User: The target is a DUF2867 domain-containing protein from Flavobacteriaceae.

Target sequence: MKVKLEDTPDTSGIKHALSKVDFKDTFSTTNHVHSLDTIMTMIFGTMPRWVMYLMDLRNALVKRLGLETVNPRDFDEQTKIGDENAFFKIYSREKNEIVLGADDKHLNFRVSIYNSNAPKHNIKVTTLVEYNNLLGKVYMGVIKPFHVLVVKHMVKQAYHIEKNLI

Starting nanobody, numbered sequentially along the chain: QVQLQESGGGLVQPGGSLRLSCAASGDVSSILVIGWYRQSPGKQRELVATINKFGYAIHVYSVKGRFTISRENAKNAWYLQMNSLKPEDTGVYYCHAYARGNRFSWGQGTQVTVSS

Modelled complex:
């Protein structure tokens, strides 16, 4: 299979990604050709239009249902409407692991992209979530099925087998 | 295939600003992601920021307050606005494109020097 669900690896980046981990999953694929920065670009850049539609629908539902009871004075002063489009940061970069993510009022998340150097399924993409309040937990519970669909598709786009023999 | 041309580099004092430009030609509609990389003296080329075709961006280490990636679709151009520049930002900045069919392109690079 191009993408496989796995147990989360024990890496330095994952260990230090969040102070508390309330949710985690790991999907793996095979790529021995590209650097981690390139693999991150492939995952990020191949987001299909149906994923964008789902994200727009999810945001509209969250707004209408009032699941986000953010104080009106701050969706967080750091996260203004214009800043929502620059929502991922790289928190650490090591030879075999990149950790990126974002924080908001209701939950913090990290994504670890780790190269184990194994012959197959060497690229391990781990999602880690920390809930900051009950609304963050409820929100994550609502979006979890969409998360699984989206992440599997995006990790699949990082799959690459080099056709050059030797 | 996509061709990329960077411009806007130069010498600037600490605390100053520069705006780098990346102009794309060729099969521009195939571009999925544009990224800015930099190579400091004696180091490997590293990612600074990316933006995908939907306008979603990633920035390296808290550069959101200093560096901003953007695009101008009418000109097939992408920009890296660099504010509050520090000497450690010195290096050659490269535009990089990831396109459909797992195709990648690099520009030639533009030098940025931050010194007093």
């Amino acid at each position: 299979m191009k993408v496989k669900l796995e147990d989360t690896p024990d890496t330095s980046g994952i260990k230090h990604a969040l102070s508390k981990v309330d949710f985690k999953d790991t999907f793996s694929t095979t790529n021995h050709v590209h650097s981690l920065d390139t693999i991150m670009t492939m995952i990020f850049g191949t987001m299909p239009r149906w994923v964008m539609y789902l994200m727009d629908l999810r945001n509209a539902l969250v707004k209408r249902l009032g699941l986000e009871t953010v104080n009106p004075r701050d969706f967080d002063e750091q996260t203004k409407i214009g800043d929502e489009n620059a929502f991922f940061k790289i928190y650490s970069r090591e030879k075999n692991e990149i950790v990126l993510g974002a924080d908001d009022k209701h939950l913090n998340f990290r994504v670890s992209i780790y190269n184990s150097n194994a012959p197959k399924h060497n690229i391990k993409v781990t999602t880690l979530v920390e809930y900051n309040n009950l609304l963050g937990k409820v929100y994550m519970g609502v979006i979890k099925p969409f998360h699984v669909l989206v992440v599997k598709h995006m990790v699949k786009q990082a799959y690459h087998i080099e056709k050059n023999l030797i | 295939q996509v061709q990329l041309q960077e411009s806007g580099g130069g010498l600037v004092q600490p605390g100053g600003s520069l705006r780098l430009s990346c102009a794309a030609s060729g099969d521009v509609s195939s571009i999925l992601v544009i990224g800015w990389y930099r190579q400091s003296p004696g180091k490997q080329r590293e990612l600074v920021a990316t933006i995908n075709k939907f306008g979603y961006a990633i920035h390296v280490y808290s550069v959101k307050g200093r560096f901003t990636i953007s695009r101008e679709n009418a000109k097939n151009a992408w920009y890296l606005q660099m504010n509050s520049l520090k000497p450690e930002d010195t290096g050659v900045y490269y535009c990089h494109a990831y396109a459909r069919g797992n195709r990648f392109s690099w520009g030639q690079g533009t030098q940025v020097t931050v010194s007093s």

Advisor: All structures and binding outcomes here are computed predictions, not experimental measurements.

User: What do Y56->H and F104->K do to the binder?

Advisor: Y56 in CDR2 rests against target F44, M52, M55 and F87, and F104 in CDR3 against target H34, T38 and M42. The design is far inferior to the start by the score. It has no reliable pose, but polar replacements probably suit these largely nonpolar patches poorly.

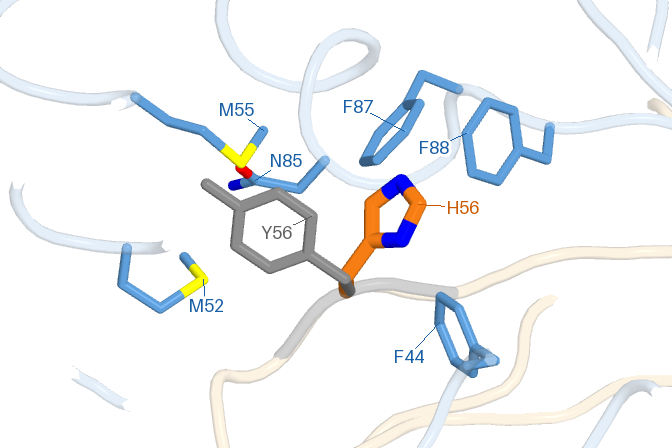
Y56->H laid onto the earlier pose near target F44, M52 and F87, with the old side chain gray, the new orange and target residues blue. Throughout, dashed lines are the polar contacts of just the one model drawn; some don't hold up in repeat predictions, and the text doesn't count them.

User: What about Y56->K with A57->G?

Advisor: Beside the well-packed Y56, binder A57 grazes target F44, A86, F87 and F88. By the score this pair is far inferior, and its placement is uncertain. Lysine may bury a charge, while glycine may loosen CDR2.

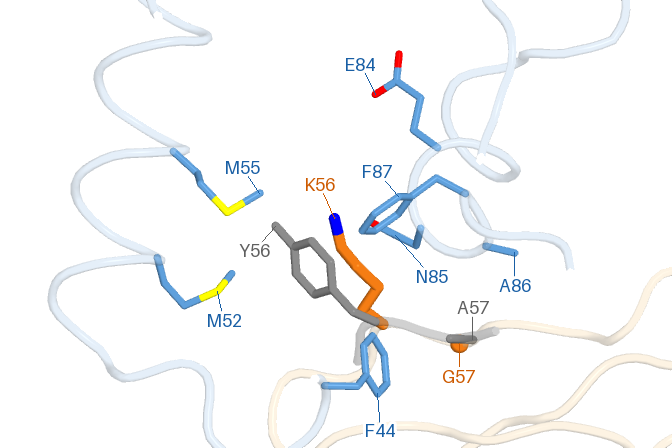
Y56->K and A57->G overlaid on the earlier pose, near target F44, M52 and F87.

User: And I51->V with Y98->P?

Advisor: I51 hardly reaches target F44, whereas Y98 in CDR3 lies on target T41, M42 and T46. The result is far inferior by the score, with no dependable pose. Proline removes the aromatic ring and constrains the backbone, either of which could hurt.

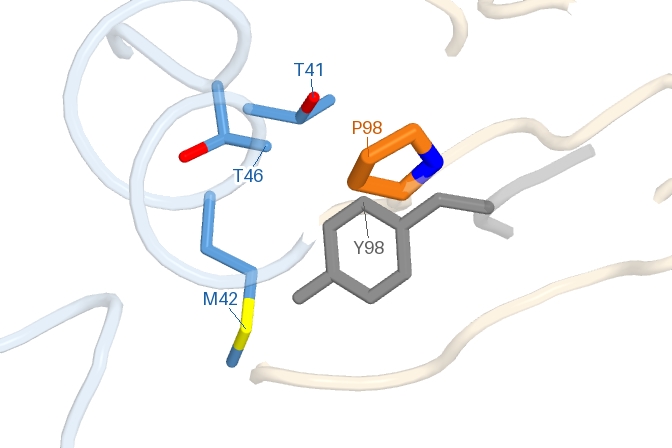
Y98->P beside target T41, M42 and T46.

User: How do N52->I, A57->I and F104->K fare?

Advisor: N52 hydrogen-bonds to the backbone of target F44, A57 makes only glancing contact, and F104 covers the target's M42 patch. The score puts this design far below the start. Its contacts are unresolved, though isoleucine cannot supply asparagine's side-chain hydrogen bond.

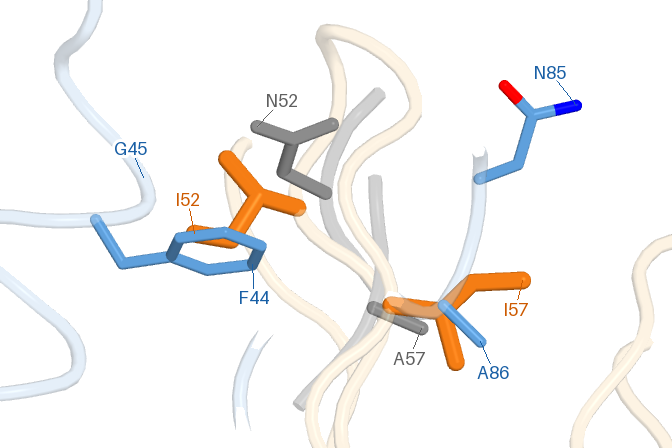
A57->I and N52->I placed on the earlier pose, near target F44, G45 and A86.

User: What happens with L32->F, I51->L and F104->L?

Advisor: L32 in CDR1 skims target G45 and T46, I51 skims target F44, and F104 sits on target H34, T38 and M42. This design is far inferior by the score and cannot be placed reliably. All the replacements are hydrophobic, so shape presumably matters too.

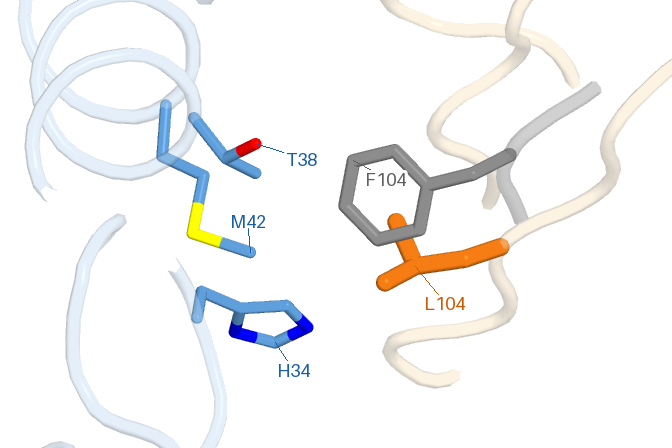
F104->L beside target H34, T38 and M42.

User: And L32->D with I51->E?

Advisor: Both original residues lightly touch the target's F44 to T46 stretch. The design is inferior by the score, with no trustworthy pose to explain why. Position 51 usually faces a nanobody's core, where a charge could disturb the fold.

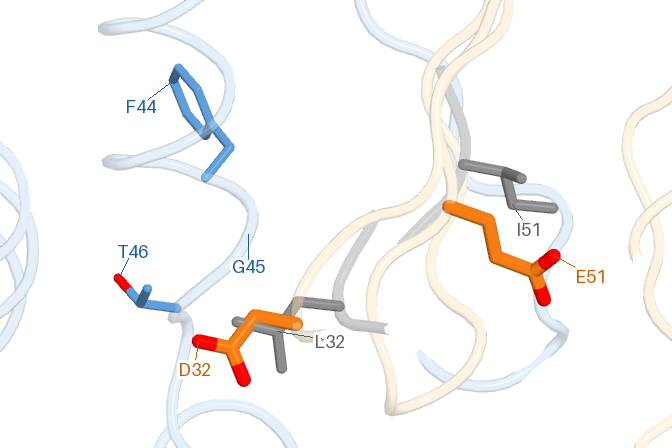
L32->D and I51->E near target F44, G45 and T46.

User: What about F54->S, Y56->N and N102->M?

Advisor: F54 leans on target R49 and M52, Y56 covers the target's F44 patch, and N102 brushes target M42 and H160. Far inferior by the score, this design leaves the start as the working design. No clear pose emerges, but losing both CDR2 rings plausibly costs hydrophobic packing.

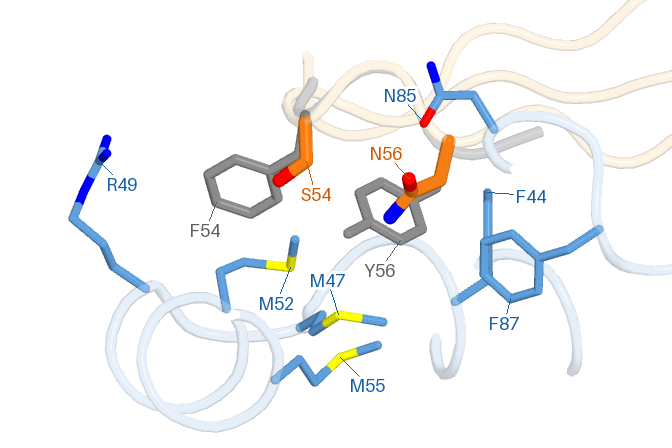
Y56->N and F54->S overlaid on the earlier pose, near target F44, R49 and M52.

User: How about F54->Y, H59->V and N102->Q?

Advisor: F54 contacts target R49 and M52, H59 pairs its backbone with target F88 and I90, and N102 just reaches target M42 and H160. This combination is superior by the score and becomes the working design.

In a shifted pose, Y54 stays on target R49, while V59 keeps the backbone pairing and adds contact with target A86. Q102 packs against target M42 and hydrogen-bonds to H160 and the backbone of Q157 and Y159. Glutamine's extra reach and valine's preference for strands may both help, though neither is isolated.

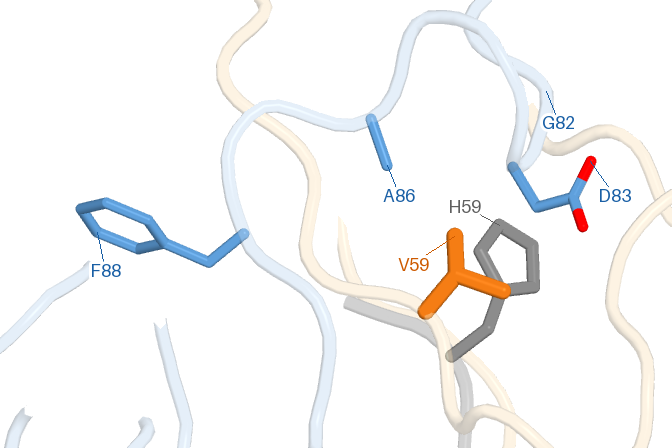
H59->V near target G82, D83, A86 and F88.

User: From there, what do N52->E, G55->L and Y98->F do?

Advisor: N52 now only grazes target F44 and M47, G55 has no lasting contact, and Y98 lies on target T41 and M42. By the score the design is far inferior. Without a reliable pose, the added charge, lost glycine flexibility and missing hydroxyl all remain possible causes.

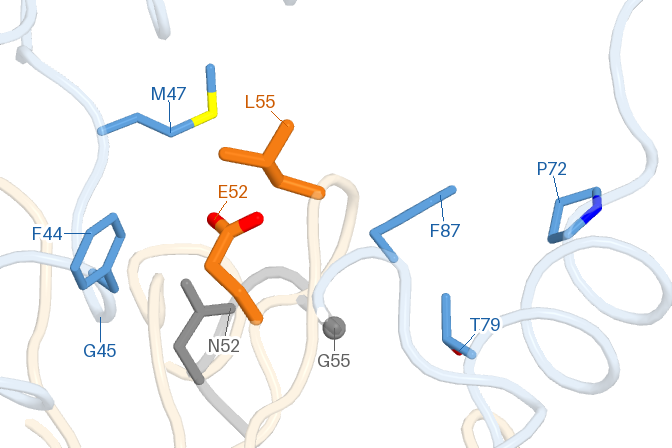
N52->E and G55->L near target F44, M47 and F87.

User: And Y56->F with F104->D?

Advisor: Y56 touches target M47, M52 and F87, while F104 touches target H34, T38 and M42. The pair is far inferior by the score, and its binding mode is unclear. Aspartate is the likelier cause, since replacing a packed ring with a charge is more drastic than removing a hydroxyl.

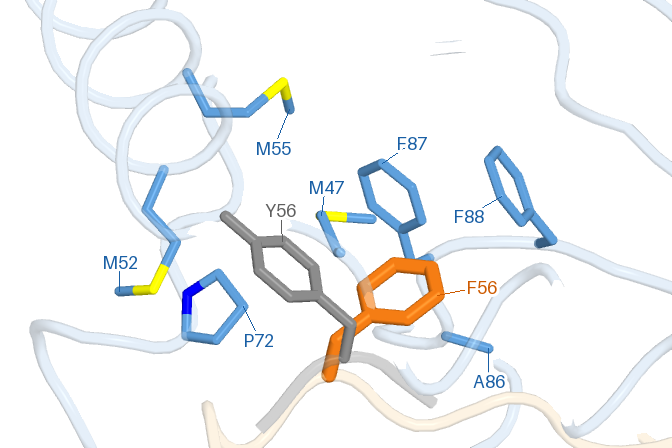
Y56->F laid onto the earlier pose, near target M47, M52 and F87.

User: What comes of A57->F, I58->W and F104->Q?

Advisor: A57 makes backbone hydrogen bonds with target F87 and F88, I58 nestles among target M40, F44, F88 and I90, and F104 covers the target's M42 patch. The outcome is far inferior by the score.

The pose moves, putting F57 on target G82 and W58 on target F75, A86 and F88. Q104 retains only target T38, with a hydrogen bond, and Q102 loses its bond to target Q157. Tryptophan may be too bulky for isoleucine's site.

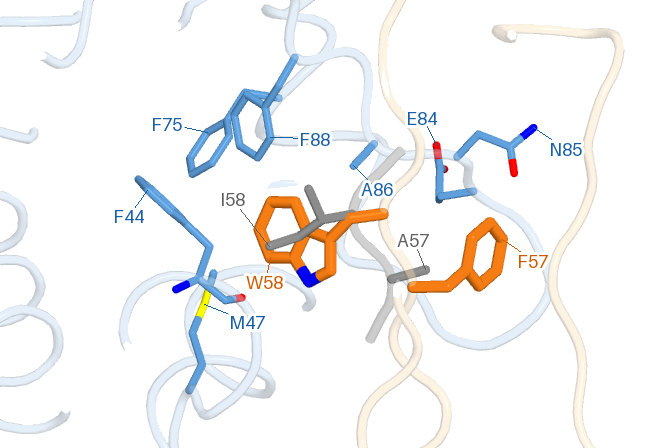
I58->W and A57->F near target F75, A86 and F88, with the old binder laid onto the new pose.

User: What about A57->I, Q102->V and F104->M?

Advisor: A57 pairs with the target backbone, Q102 bonds to target Q157, Y159 and H160, and F104 meets target H34, T38 and M42. This design is inferior by the score.

As the pose shifts, I57 bonds to the backbone of target A86 and F88, and M104 keeps the ring's partners. Binder E46 gains a salt bridge to target R93, and binder L47 a backbone hydrogen bond to target D37. V102 merely rests on target H160, so the lost glutamine bonds may outweigh those gains.

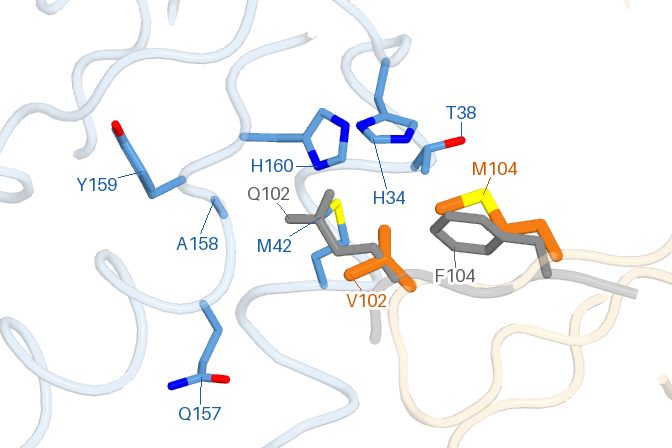
Q102->V and F104->M near target H34, M42, Q157 and H160.

User: And V59->L with F104->G?

Advisor: V59 touches target A86 and pairs with target F88 and I90, while F104 lies across target H34, T38 and M42. The score rates this far inferior, and no dependable pose results. Leucine can still make backbone bonds, so removing the side chain at 104 seems the greater loss.

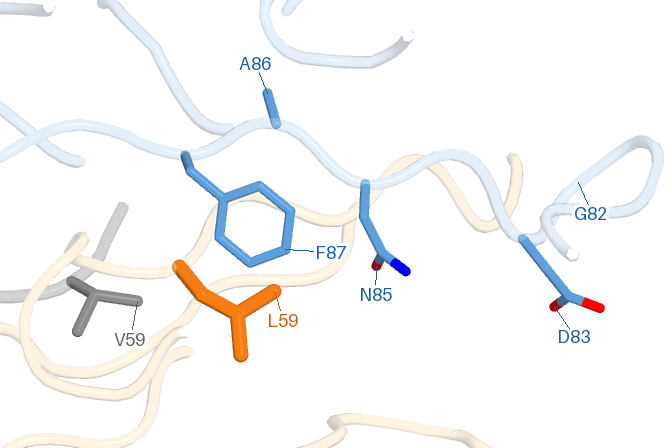
V59->L near target G82, A86 and F87.

User: How do L32->Y, Y56->F and A57->K fare?

Advisor: L32 brushes target G45, Y56 contacts target M47, M52 and F87, and A57 pairs with target F87 and F88. Superior by the score, this becomes the working design.

F56 keeps the old contacts and adds target F44, A86 and F88. K57 lies against target F87 and makes backbone bonds with A86 and F88, while Y32 remains peripheral. Binder N52 and Y54 also gain contact with target G45 and P48, respectively. Without its hydroxyl, the ring at 56 may settle better into the hydrophobic patch, though the credit cannot be divided.

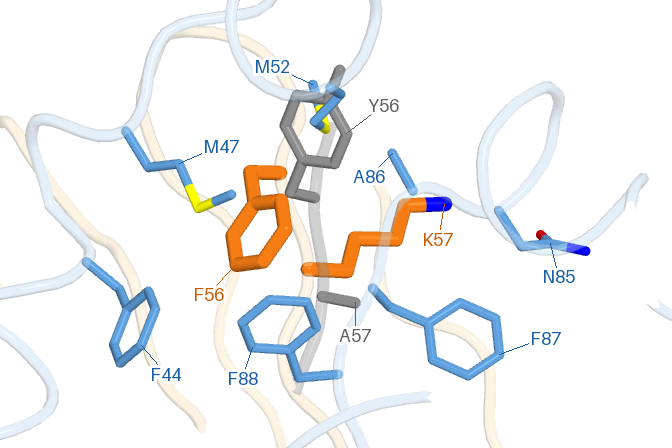
Y56->F and A57->K near target F44, M47, F87 and F88.

User: What do Y54->F, F56->L and F104->L do?

Advisor: Y54 rests on target M47 and P48 and has a backbone hydrogen bond to R49. F56 and F104 cover the target's F44 and M42 patches. The design is inferior by the score. On the target, binder F54 now reaches just R49, binder L56 just F44 and M47, and binder L104 just T38. Leucine probably covers these broad surfaces less well than a ring.

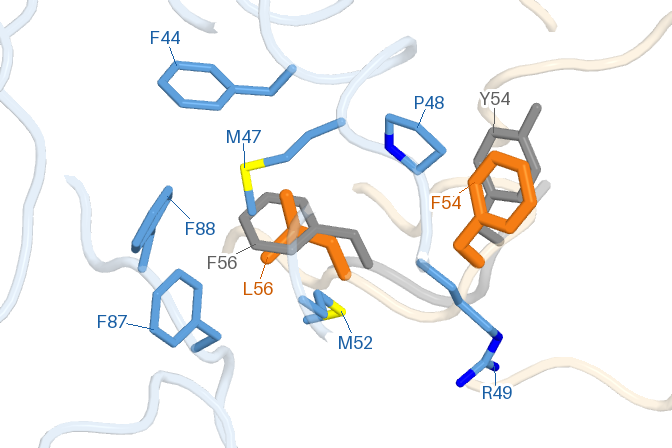
F56->L and Y54->F near target F44, M47, P48 and R49.

User: And I58->E with Y98->A?

Advisor: I58 sits among target M40, F44, I90 and L100, and Y98 on target T41 and M42. By the score this is far inferior, with no settled pose. Burying an acid and removing a packed ring could each be costly.

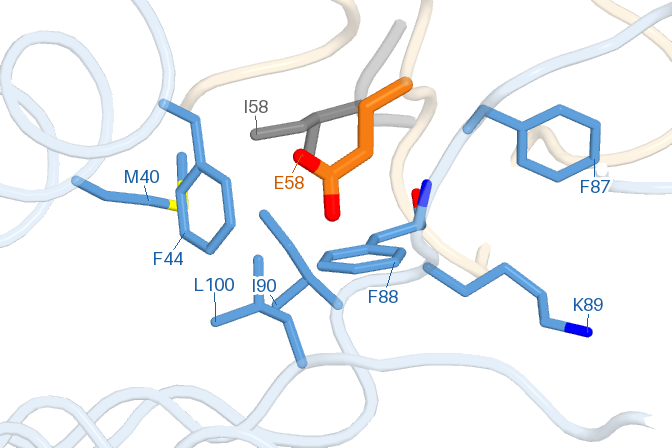
I58->E overlaid on the earlier pose, near target M40, F44, I90 and L100.

User: What about Y32->L, Y54->G and F56->Y?

Advisor: Y32 grazes target G45, Y54 lies along target M47 to R49, and F56 spans the target's F44 patch. The result is inferior by the score.

L32 stays marginal, G54 makes no stable contact, and Y56 keeps only target M47, F87 and F88. Binder N52 loses its hydrogen bond to target F44, and binder I58 its contact with target L100. Looser packing across CDR2 is a plausible explanation.

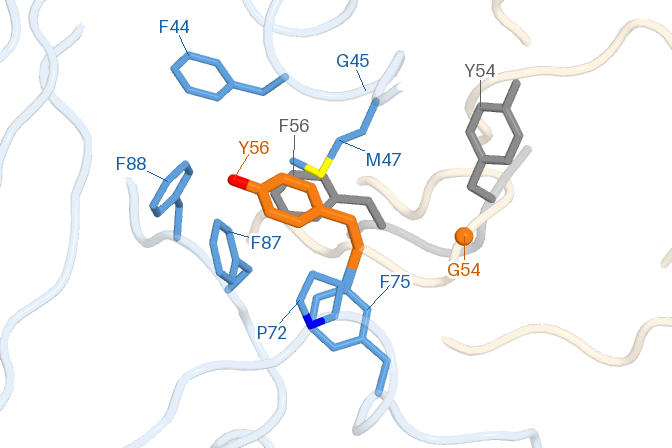
F56->Y and Y54->G near target F44, M47, F87 and F88.

User: What happens with V33->A and A99->I?

Advisor: V33 in CDR1 presses on target T41 and G45, while A99 in CDR3 has no persistent contact. The pair is superior by the score and joins the working design.

A33 only brushes valine's former partners, and I99 still has no stable contact, so local contacts do not explain the gain. In the framework, Y37 and the L47 backbone gain contact with target D37, and E46 with target R93. Perhaps the binder settles closer there.

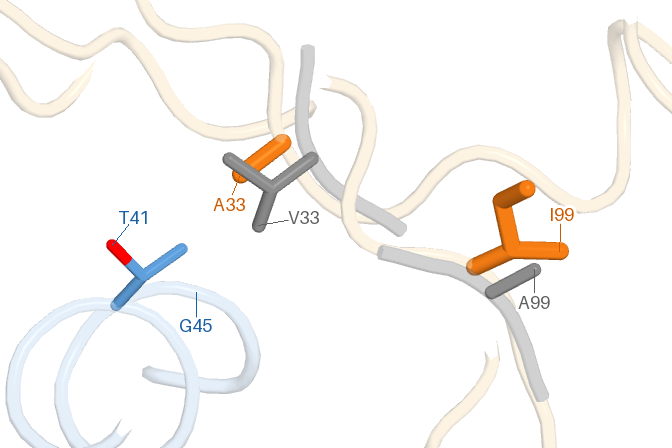
V33->A and A99->I, with target T41 and G45.

User: Which design is best overall?

Advisor: The design carrying L32->Y, V33->A, F54->Y, Y56->F, A57->K, H59->V, A99->I and N102->Q is far superior to the start by the score, and its interface is predicted with confidence.

Final sequence: QVQLQESGGGLVQPGGSLRLSCAASGDVSSIYAIGWYRQSPGKQRELVATINKYGFKIVVYSVKGRFTISRENAKNAWYLQMNSLKPEDTGVYYCHAYIRGQRFSWGQGTQVTVSS

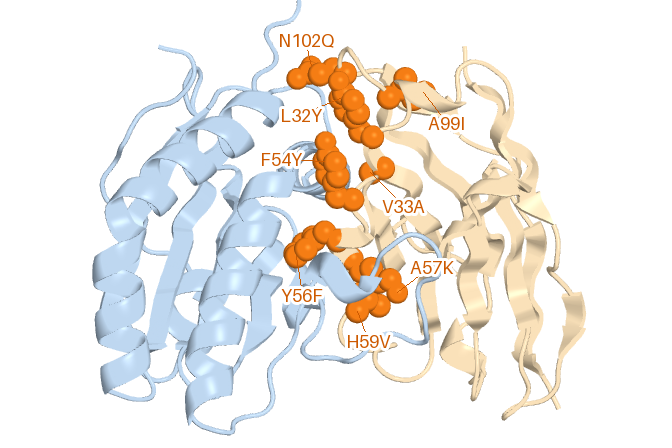
The final complex, with the target pale blue, the binder pale orange and side chains that differ from the start as orange spheres.

User: What does this target want from a binder?

Advisor: The predictions favor backbone pairing of binder positions 57, 59 and 61 with the target's F88 to I90 strand. Beside it, they favor isoleucine at 58 against target M40, F44 and L100, phenylalanine at 56 against target F44, M47 and M52, tyrosine at 54 along target M47 to R49, and asparagine at 52 bonding to the target backbone.

In CDR3, they favor the rings of Y98 and F104 around target M42, and glutamine at 102 to hydrogen-bond with target Q157, Y159 and H160. Framework Y37, E46 and L47 add support at target D37 and R93.

Because the mutations come in groups, individual preferences are inferences. Still, the predictions argue against charged or small residues at 56 and 104, an acid or a bulky ring at 58, and removing the rings at 54 and 98.